The site on bacterial tryptophan–tRNA ligase poses a problem of mixed chemistry. Along one helix and a nearby strand and loop, alanine, methionine and leucine sit among acidic and basic side chains. A binder has to cover the nonpolar surface without depriving the charged groups of water or a partner. All structures and binding effects described here are computed, and none is measured.

Target sequence: MTQTPEPTAPTKAEEALAGATSGASLARSMARSTEIEADLDVNPGRYRMLTGVRPTGNMHLGHYFGTMHSWAKIQDRGVDTWILVADYQVITDRDGVGPIRERVLSLVADSLAVGVDPERSTIFAHSAVPEENQLMLPFLSLVTESELHRNPTVKSELEATDGRAMTGLMLTYPVHQAADILFCQANLVPVGKDQLPHLEQARLIAQRFDKRYGRAVKEHPVFRRPEALLSEAPLLLGLDGEKMSKSRHNTIELRMSADETAKALKKAKTDSERVITYDPVGRPEVANLLTLASLCGAGTPEEIAERIGDGGAGTLKKVTTEAVNEFFAPIRARRAELAANEDYLLQVLHTGNERARAVASQTLDAVRTAMHMDY

Starting minibinder, 70 residues: GVDYRYIVMLFPADMAYEYIRENPNATDEDRRELAELYKLLEEYGRTGDEDVLRELRARYVALMYELAEK

In silico complex, binder last:
């Protein structure tokens, strides 16, 4: 078996991908995202937002506060909102799909429970949209192995897999993500800083497609330029003070009841200091509970700590439990109703899949026409 | 007031802080401007005043574009 060729000096494209998370490029992305936020207040109809989640487990408060909380808010601002269930992406870093049907339906229920309206937004699974996936092949012709190999987000994800080999899908999934964004003419993608290289890859693919094929059609460019809507997720730890993970059972899931939440928080790790202070460096477990209570509307972490005073970790757990349960009560009520109606969840997903297929077919037709493959 | 979750997720002030701290060409004037932006962020969080948000966004954009040229 031959080795991967040694990398040569990076091209301009490779340097742009590598630099997307730092330097001048990052500063411009931060400025541009803020300009777009202001424009959303005035011209929301200019935008189609694509966002997505891998259905790798039950959604928990980290997912909620990191991304899902914004979906209904963006939808309600008048943005045409598309939510991708990235079920194919599960196999990027795993050997199987797990209980994929259960996880997909759970994600649909969670999405609806947090306020996504299926009459205003599109929830779809890309595995059910063959016309979108077909775009991957022509898109693969527009990137180089060197560009994919040097993508810092791919490297970071591979490192997170604890020694998993670089599979063909692991190397090329940024091209599949480009199809996820571009097929529906999305021009807005909510991302954290670490996902900027994938967005740059999608932009590059769109530009190269237009340069190579766009002159063959009257209406070009074929794809809209996707713009980043940058966010900074609040740092939340698992209840044991470790990074959130499914295997540690250290999270609060959206599907949990108020009683299950109270039991989980009663076991949360704290320290022995009776006086409660907000000190994320010196007292990370206490700070985590204060942050969670704060995100659930109890006040700033400092205000909550001052109100508790020397009341101890037991009082902190009680305050946090009350805040979480009060905040999530309406979401939980909706979720319980939705979870009891699997046929409705399937209907929502099937409707979104059909809308996505219709759009993907139009995009694929344009691509085939541009490439003279419309026979 | 404005929901704390909304503030920390819509305005990546901590990202801007880290950017300035790591940029060898950032000046004391840049640091003072960021400090003013944190004051506006606190004011917006307390009041929900849309005029404060508008000023915050405009000054943030100007600062980030200036830093990009350094």

The starting design, the current lead at the outset, meets the target with its first and third helices. Helix 1 reaches from the target's Lys73 past the Glu232 loop to Gly23. Helix 3 follows the target helix from Ala24 to Asp41.

## Step 1: positions 5, 6, 14 and 68

In the variant with Arg5 to Tyr, Tyr6 to Leu, Asp14 to Asn and Ala68 to Val, the binder's predicted hold is far weaker. In the lead, Arg5 hydrogen-bonds to the target's Leu295 backbone, while Tyr6 touches target Lys73 and Ala68 meets target Ala24 and Arg28. Asn14 should ease repulsion from target Glu232, yet the variant finds no reliable placement, and no single replacement can be blamed.

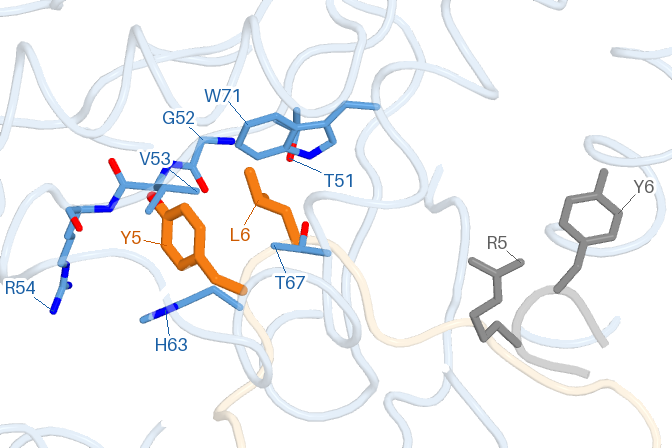
Arg5 to Tyr and Tyr6 to Leu are laid onto the lead's pose, old side chains gray and new orange, with target residues including Arg54, His63 and Trp71 in blue. In every panel, a dashed line is a polar contact in that particular model; the discussion ignores those that don't recur across predictions.

## Step 2: positions 5 and 10

Arg5 to Lys with Leu10 to Phe is likely a major setback. Lysine keeps the charge but lacks arginine's flat, branched tip, which may matter against target Phe65, Leu295 and Phe327. Phenylalanine adds bulk where Leu10 only grazes target Glu37. The modelled complex is too uncertain to test either idea.

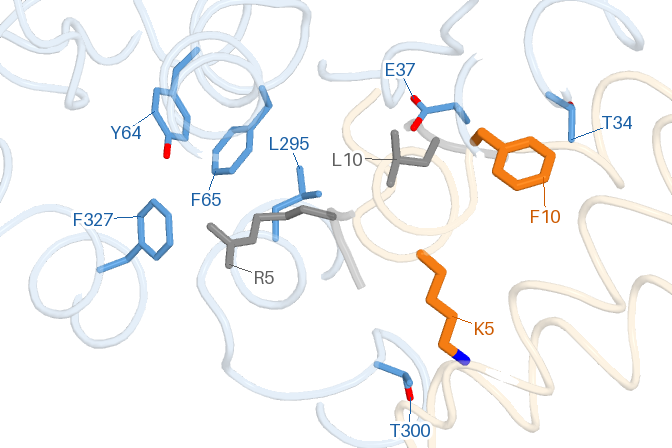
Arg5 to Lys and Leu10 to Phe are overlaid on the lead's pose near target Glu37, Phe65 and Leu295.

## Step 3: positions 61 and 65

Where Val61 to Ala and Tyr65 to Phe are made, predicted affinity falls steeply, and no dependable pose remains. Alanine shortens a side chain resting on target Ala31, Thr34 and Glu35, and phenylalanine lacks the hydroxyl that bonds to that glutamate. Either loss could loosen helix 3.

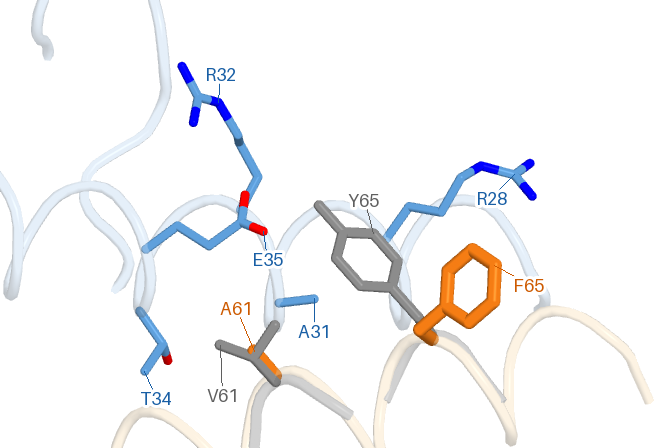
Val61 to Ala and Tyr65 to Phe are overlaid on the lead's pose beside target Ala31, Thr34 and Glu35.

## Step 4: positions 6, 13, 19 and 68

With Tyr6 to Ile, Ala13 to Ile, Tyr19 to Pro and Ala68 to Arg, the computed hold is much weaker. The lead's Tyr19 covers target Ala27 and Met30 and hydrogen-bonds to the Gly23 backbone. Proline gives up the ring and hydroxyl and tends to break helices, making it a plausible, unproven reason why this variant has no settled position.

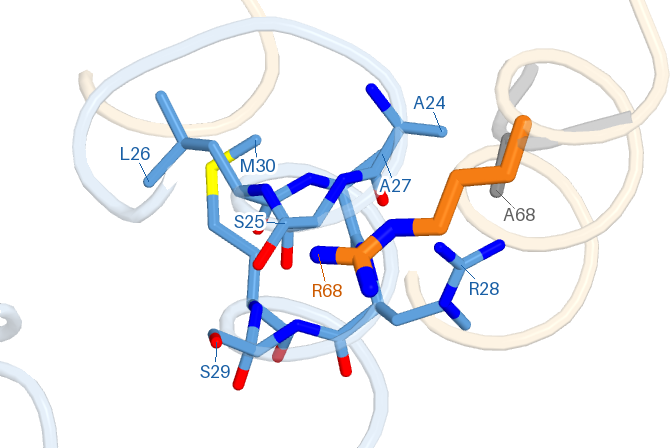
Ala68 to Arg is overlaid on the lead's pose near target Ala24 and Arg28.

## Step 5: positions 60 and 64

Tyr60 to Trp with Met64 to Tyr is likely a large setback. Both original residues lie against target Met30, with Tyr60 also meeting target Thr34 and Met64 target Ala31. Bulkier rings may hold the helices apart, though there is no trustworthy pose to confirm it.

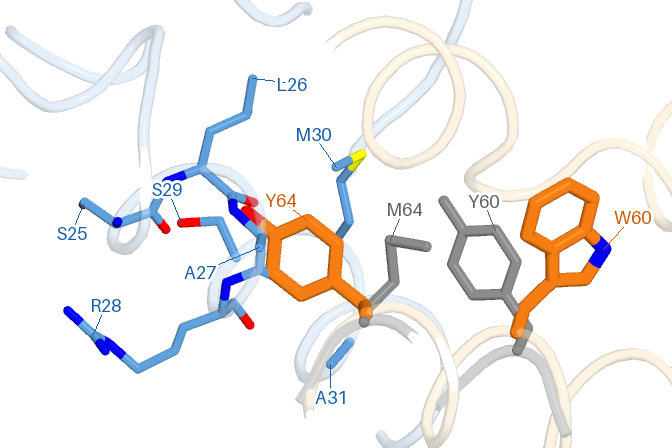
Tyr60 to Trp and Met64 to Tyr are overlaid on the lead's pose by target Ala27, Met30 and Ala31.

## Step 6: positions 11 and 12

Where Phe11 to Met and Pro12 to Tyr are made, predicted affinity climbs sharply. Phe11 has no stable partner, whereas flexible Met11 lies along the target loop from Ser231 to Pro234. Pro12 touches target Glu232, but Tyr12 reaches target Ser33, Thr34 and Leu230 and hydrogen-bonds to that leucine's backbone, bridging helix and strand. Removing proline may also steady helix 1.

The binder shifts, so that Arg5 forms a salt bridge with target Asp41 and Asp14 leaves the like charge of target Glu232. Both replacements carry forward into the current lead.

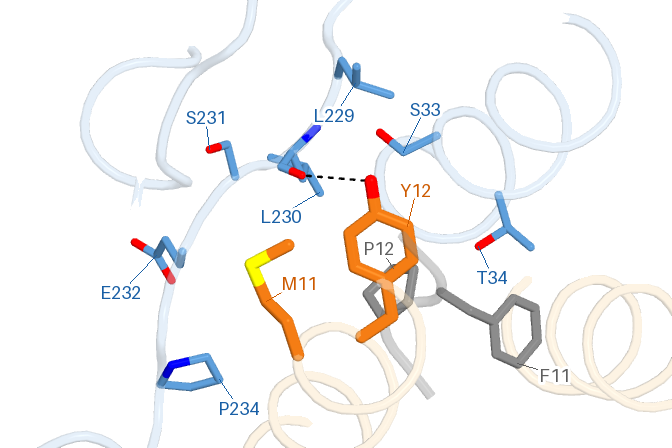
Phe11 to Met and Pro12 to Tyr appear with target Ser33, Thr34, Leu230 and Glu232.

## Step 7: positions 6, 16, 19 and 68

In the variant with Tyr6 to Phe, Ala16 to Leu, Tyr19 to Phe and Ala68 to Glu, the expected hold is far weaker and the placement uncertain. Phe19 cannot keep the hydroxyl's bond to target Gly23. Larger residues also replace the alanines near target Met30 and Ala24, so crowding may contribute.

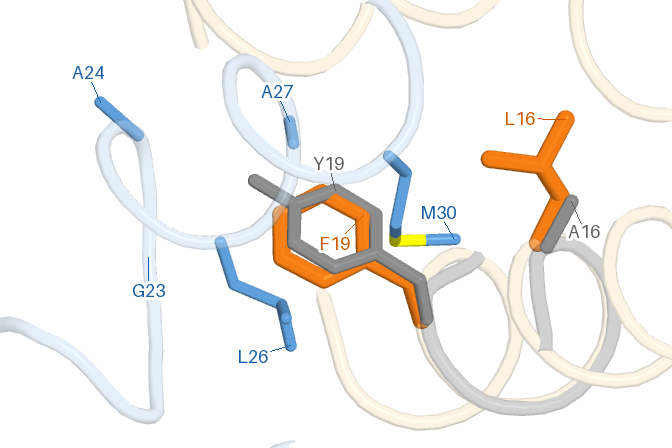
Tyr19 to Phe and Ala16 to Leu are overlaid on the lead's pose near target Gly23, Ala27 and Met30.

## Step 8: positions 5, 12, 61 and 65

Combining Arg5 to Tyr, Tyr12 to Lys, Val61 to Ile and Tyr65 to Val is likely a severe setback. It removes the salt bridge to target Asp41, the ring against target Leu230 and the hydrogen bond to target Glu35. Disturbing both contact helices at once may explain why no convincing complex emerges.

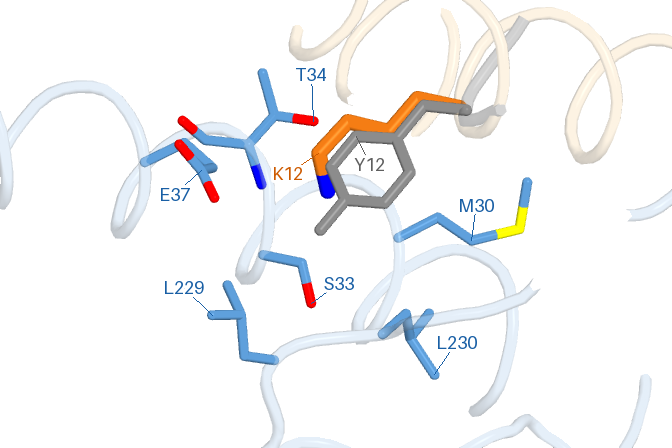
Tyr12 to Lys is overlaid on the lead's pose among target Ser33, Thr34 and Leu230.

## Step 9: positions 12, 14, 42 and 65

Where Tyr12 to Arg, Asp14 to His, Glu42 to Asp and Tyr65 to Arg are made, modelled affinity is about preserved. Arg12 retains the bond to the target's Leu230 backbone and adds bonds to target Ser33 and Thr34. Arg65 trades ring packing for a salt bridge with target Glu35. His14 still touches target Leu235, and Asp42 bonds to target Thr300. The new polar contacts may offset the lost rings, and the current lead stands.

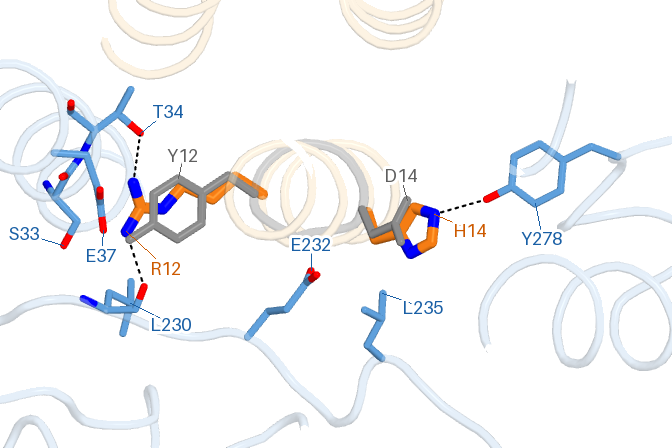
Tyr12 to Arg and Asp14 to His appear with target Ser33, Thr34, Leu230 and Leu235.

## Step 10: positions 5 and 23

With Arg5 to His and Asn23 to His, the predicted hold is essentially unchanged. His5 only brushes target Asp41, and binder loop position 23 has no lasting contact in either form. The salt bridge seems dispensable, perhaps because binder Tyr4 gains a hydrogen bond to target Glu37. The variant is not adopted.

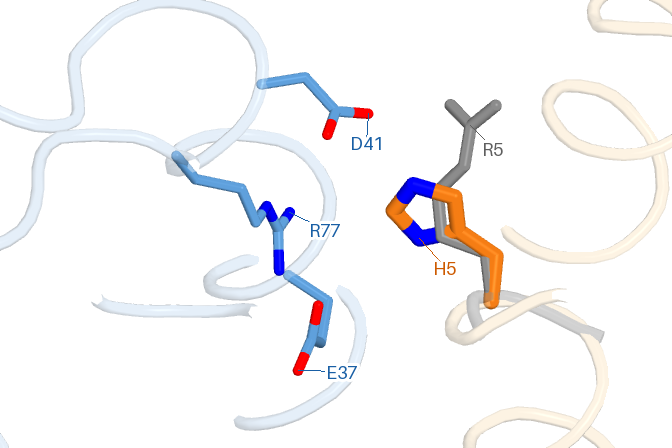
Arg5 to His appears with target Glu37, Asp41 and Arg77.

## Step 11: positions 4, 17, 18 and 68

Together, Tyr4 to Met, Tyr17 to Ser, Glu18 to Asp and Ala68 to Glu are likely a major setback. The lead's Tyr4 rests on target His69, Ser70 and Lys73, and its Tyr17 on target Val281. Losing those rings could matter, as could a charge beside target Ala24, but the unresolved pose leaves the cause open.

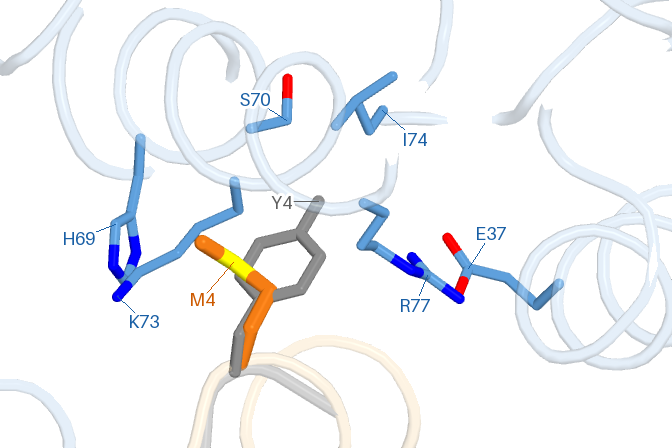
Tyr4 to Met is overlaid on the lead's pose near target His69, Ser70 and Lys73.

## Step 12: positions 12, 18, 64 and 65

Where Tyr12 to His, Glu18 to Arg, Met64 to His and Tyr65 to Phe are made, computed affinity drops heavily. The binder adopts a different pose, with His12 bonding to the target's Ala233 backbone and Arg18 touching target Val281. His64 moves from the target's Met30 patch to Lys193, and Phe65 loses target Glu35. These new contacts appear to be poor substitutes for packing along the target helix.

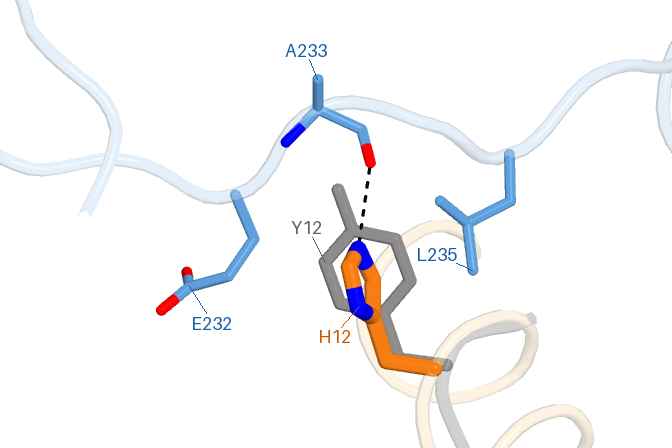
Tyr12 to His appears with target Glu232, Ala233 and Leu235, the old binder laid onto the new pose.

## Step 13: positions 12 and 65

In the Tyr12 to Leu and Tyr65 to Lys variant, the predicted hold is about the same. Leu12 keeps contact with target Thr34 but loses the bond to target Leu230, which binder Met11 now touches. Lys65 forms a salt bridge with target Glu35, as arginine does in step 9. Neither tyrosine seems irreplaceable, though the current lead keeps both.

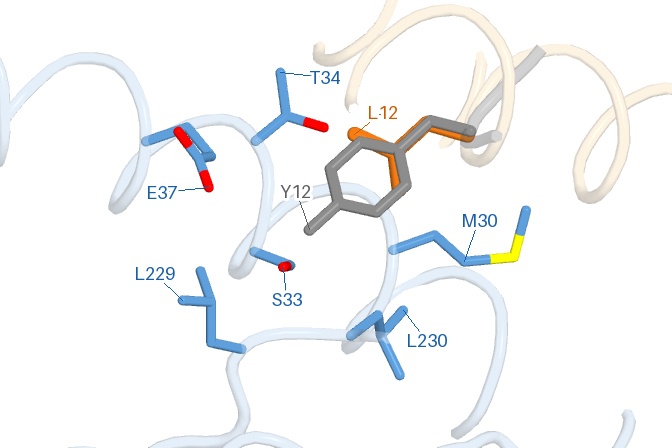
Tyr12 to Leu appears with target Ser33, Thr34 and Leu230.

## Step 14: positions 11 and 15

Met11 to Phe with Met15 to Gln is likely a large setback, leaving no well-defined complex. A rigid ring may follow the target's Ser231 to Pro234 loop less well than methionine, and glutamine brings a polar amide to target Met30 and Leu230. Since both change together, the value of Met11 alone remains unknown.

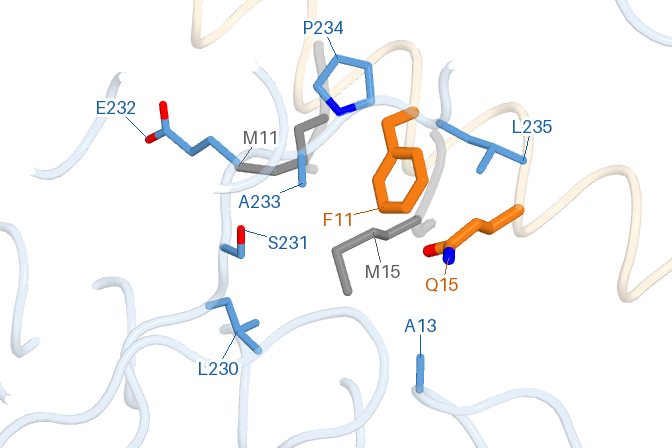
Met11 to Phe and Met15 to Gln appear beside the target segment from Leu230 to Leu235.

## Step 15: positions 4, 5, 7 and 32

Where Tyr4 to Glu, Arg5 to His, Ile7 to Asn and Arg32 to Ala are made in the binder, predicted affinity climbs. His5 hydrogen-bonds to target Asp41 in place of the salt bridge. Glu4 gives up the ring's packing and only skims the oppositely charged target Lys73. Asn7 loses target Leu295, and position 32 has no steady contact before or after.

Meanwhile, binder Met9 and Val61 gain contacts with target Thr34 and Ala31, respectively. Better seating on that helix may help, but the contacts do not fully explain the gain, and the His5 variant of step 10 shows none. All four replacements carry forward.

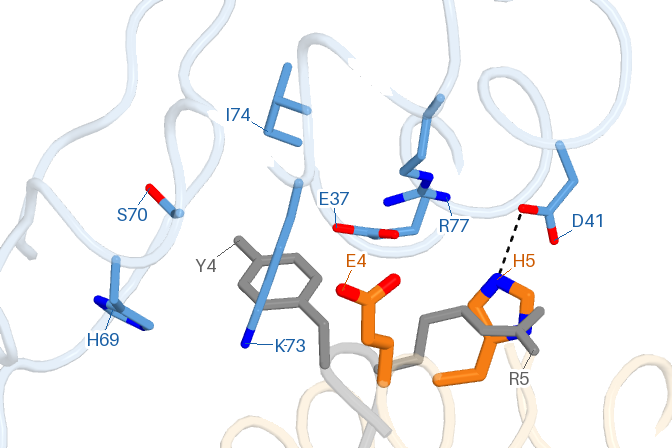
Tyr4 to Glu and Arg5 to His appear with target Glu37, Asp41 and Lys73.

## What the target favors

The best design combines the replacements of steps 6 and 15. Its interface is modelled with confidence, and it is predicted to bind far better than the start.

Final sequence: GVDEHYNVMLMYADMAYEYIRENPNATDEDRAELAELYKLLEEYGRTGDEDVLRELRARYVALMYELAEK

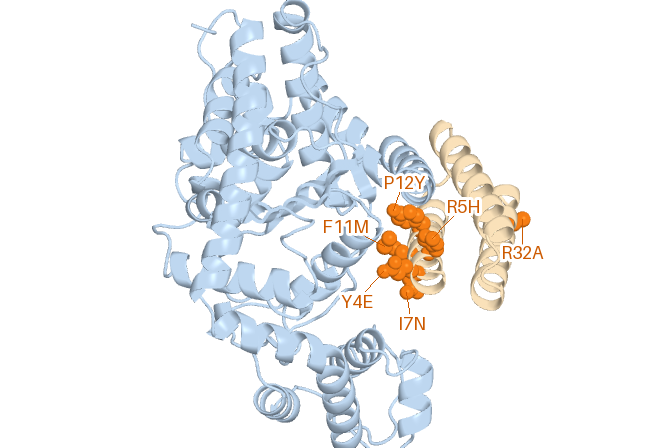
The final complex shows the target in pale blue and the binder in pale orange, with side chains that differ from the start as orange spheres.

The predictions favor nonpolar cover for the target's Ala27, Met30, Ala31 and Thr34, supplied by binder Met9, Met15, Tyr19, Tyr60, Val61 and Met64. They also favor flexible Met11 against the target loop, paired with a residue at 12 that reaches target Thr34. Tyrosine serves there, as do arginine and leucine in the combinations tried.

Around this core, they favor polar partners: Tyr19 for the target's Gly23 backbone, Arg57 and histidine or arginine at 5 for target Asp41, and tyrosine, arginine or lysine at 65 for target Glu35.

They disfavor proline at binder positions 12 and 19, a purely nonpolar residue at 65, rings at 64, a polar residue at 15 and anything larger than alanine at 68. Each of these cautions is an inference from replacements made in combination.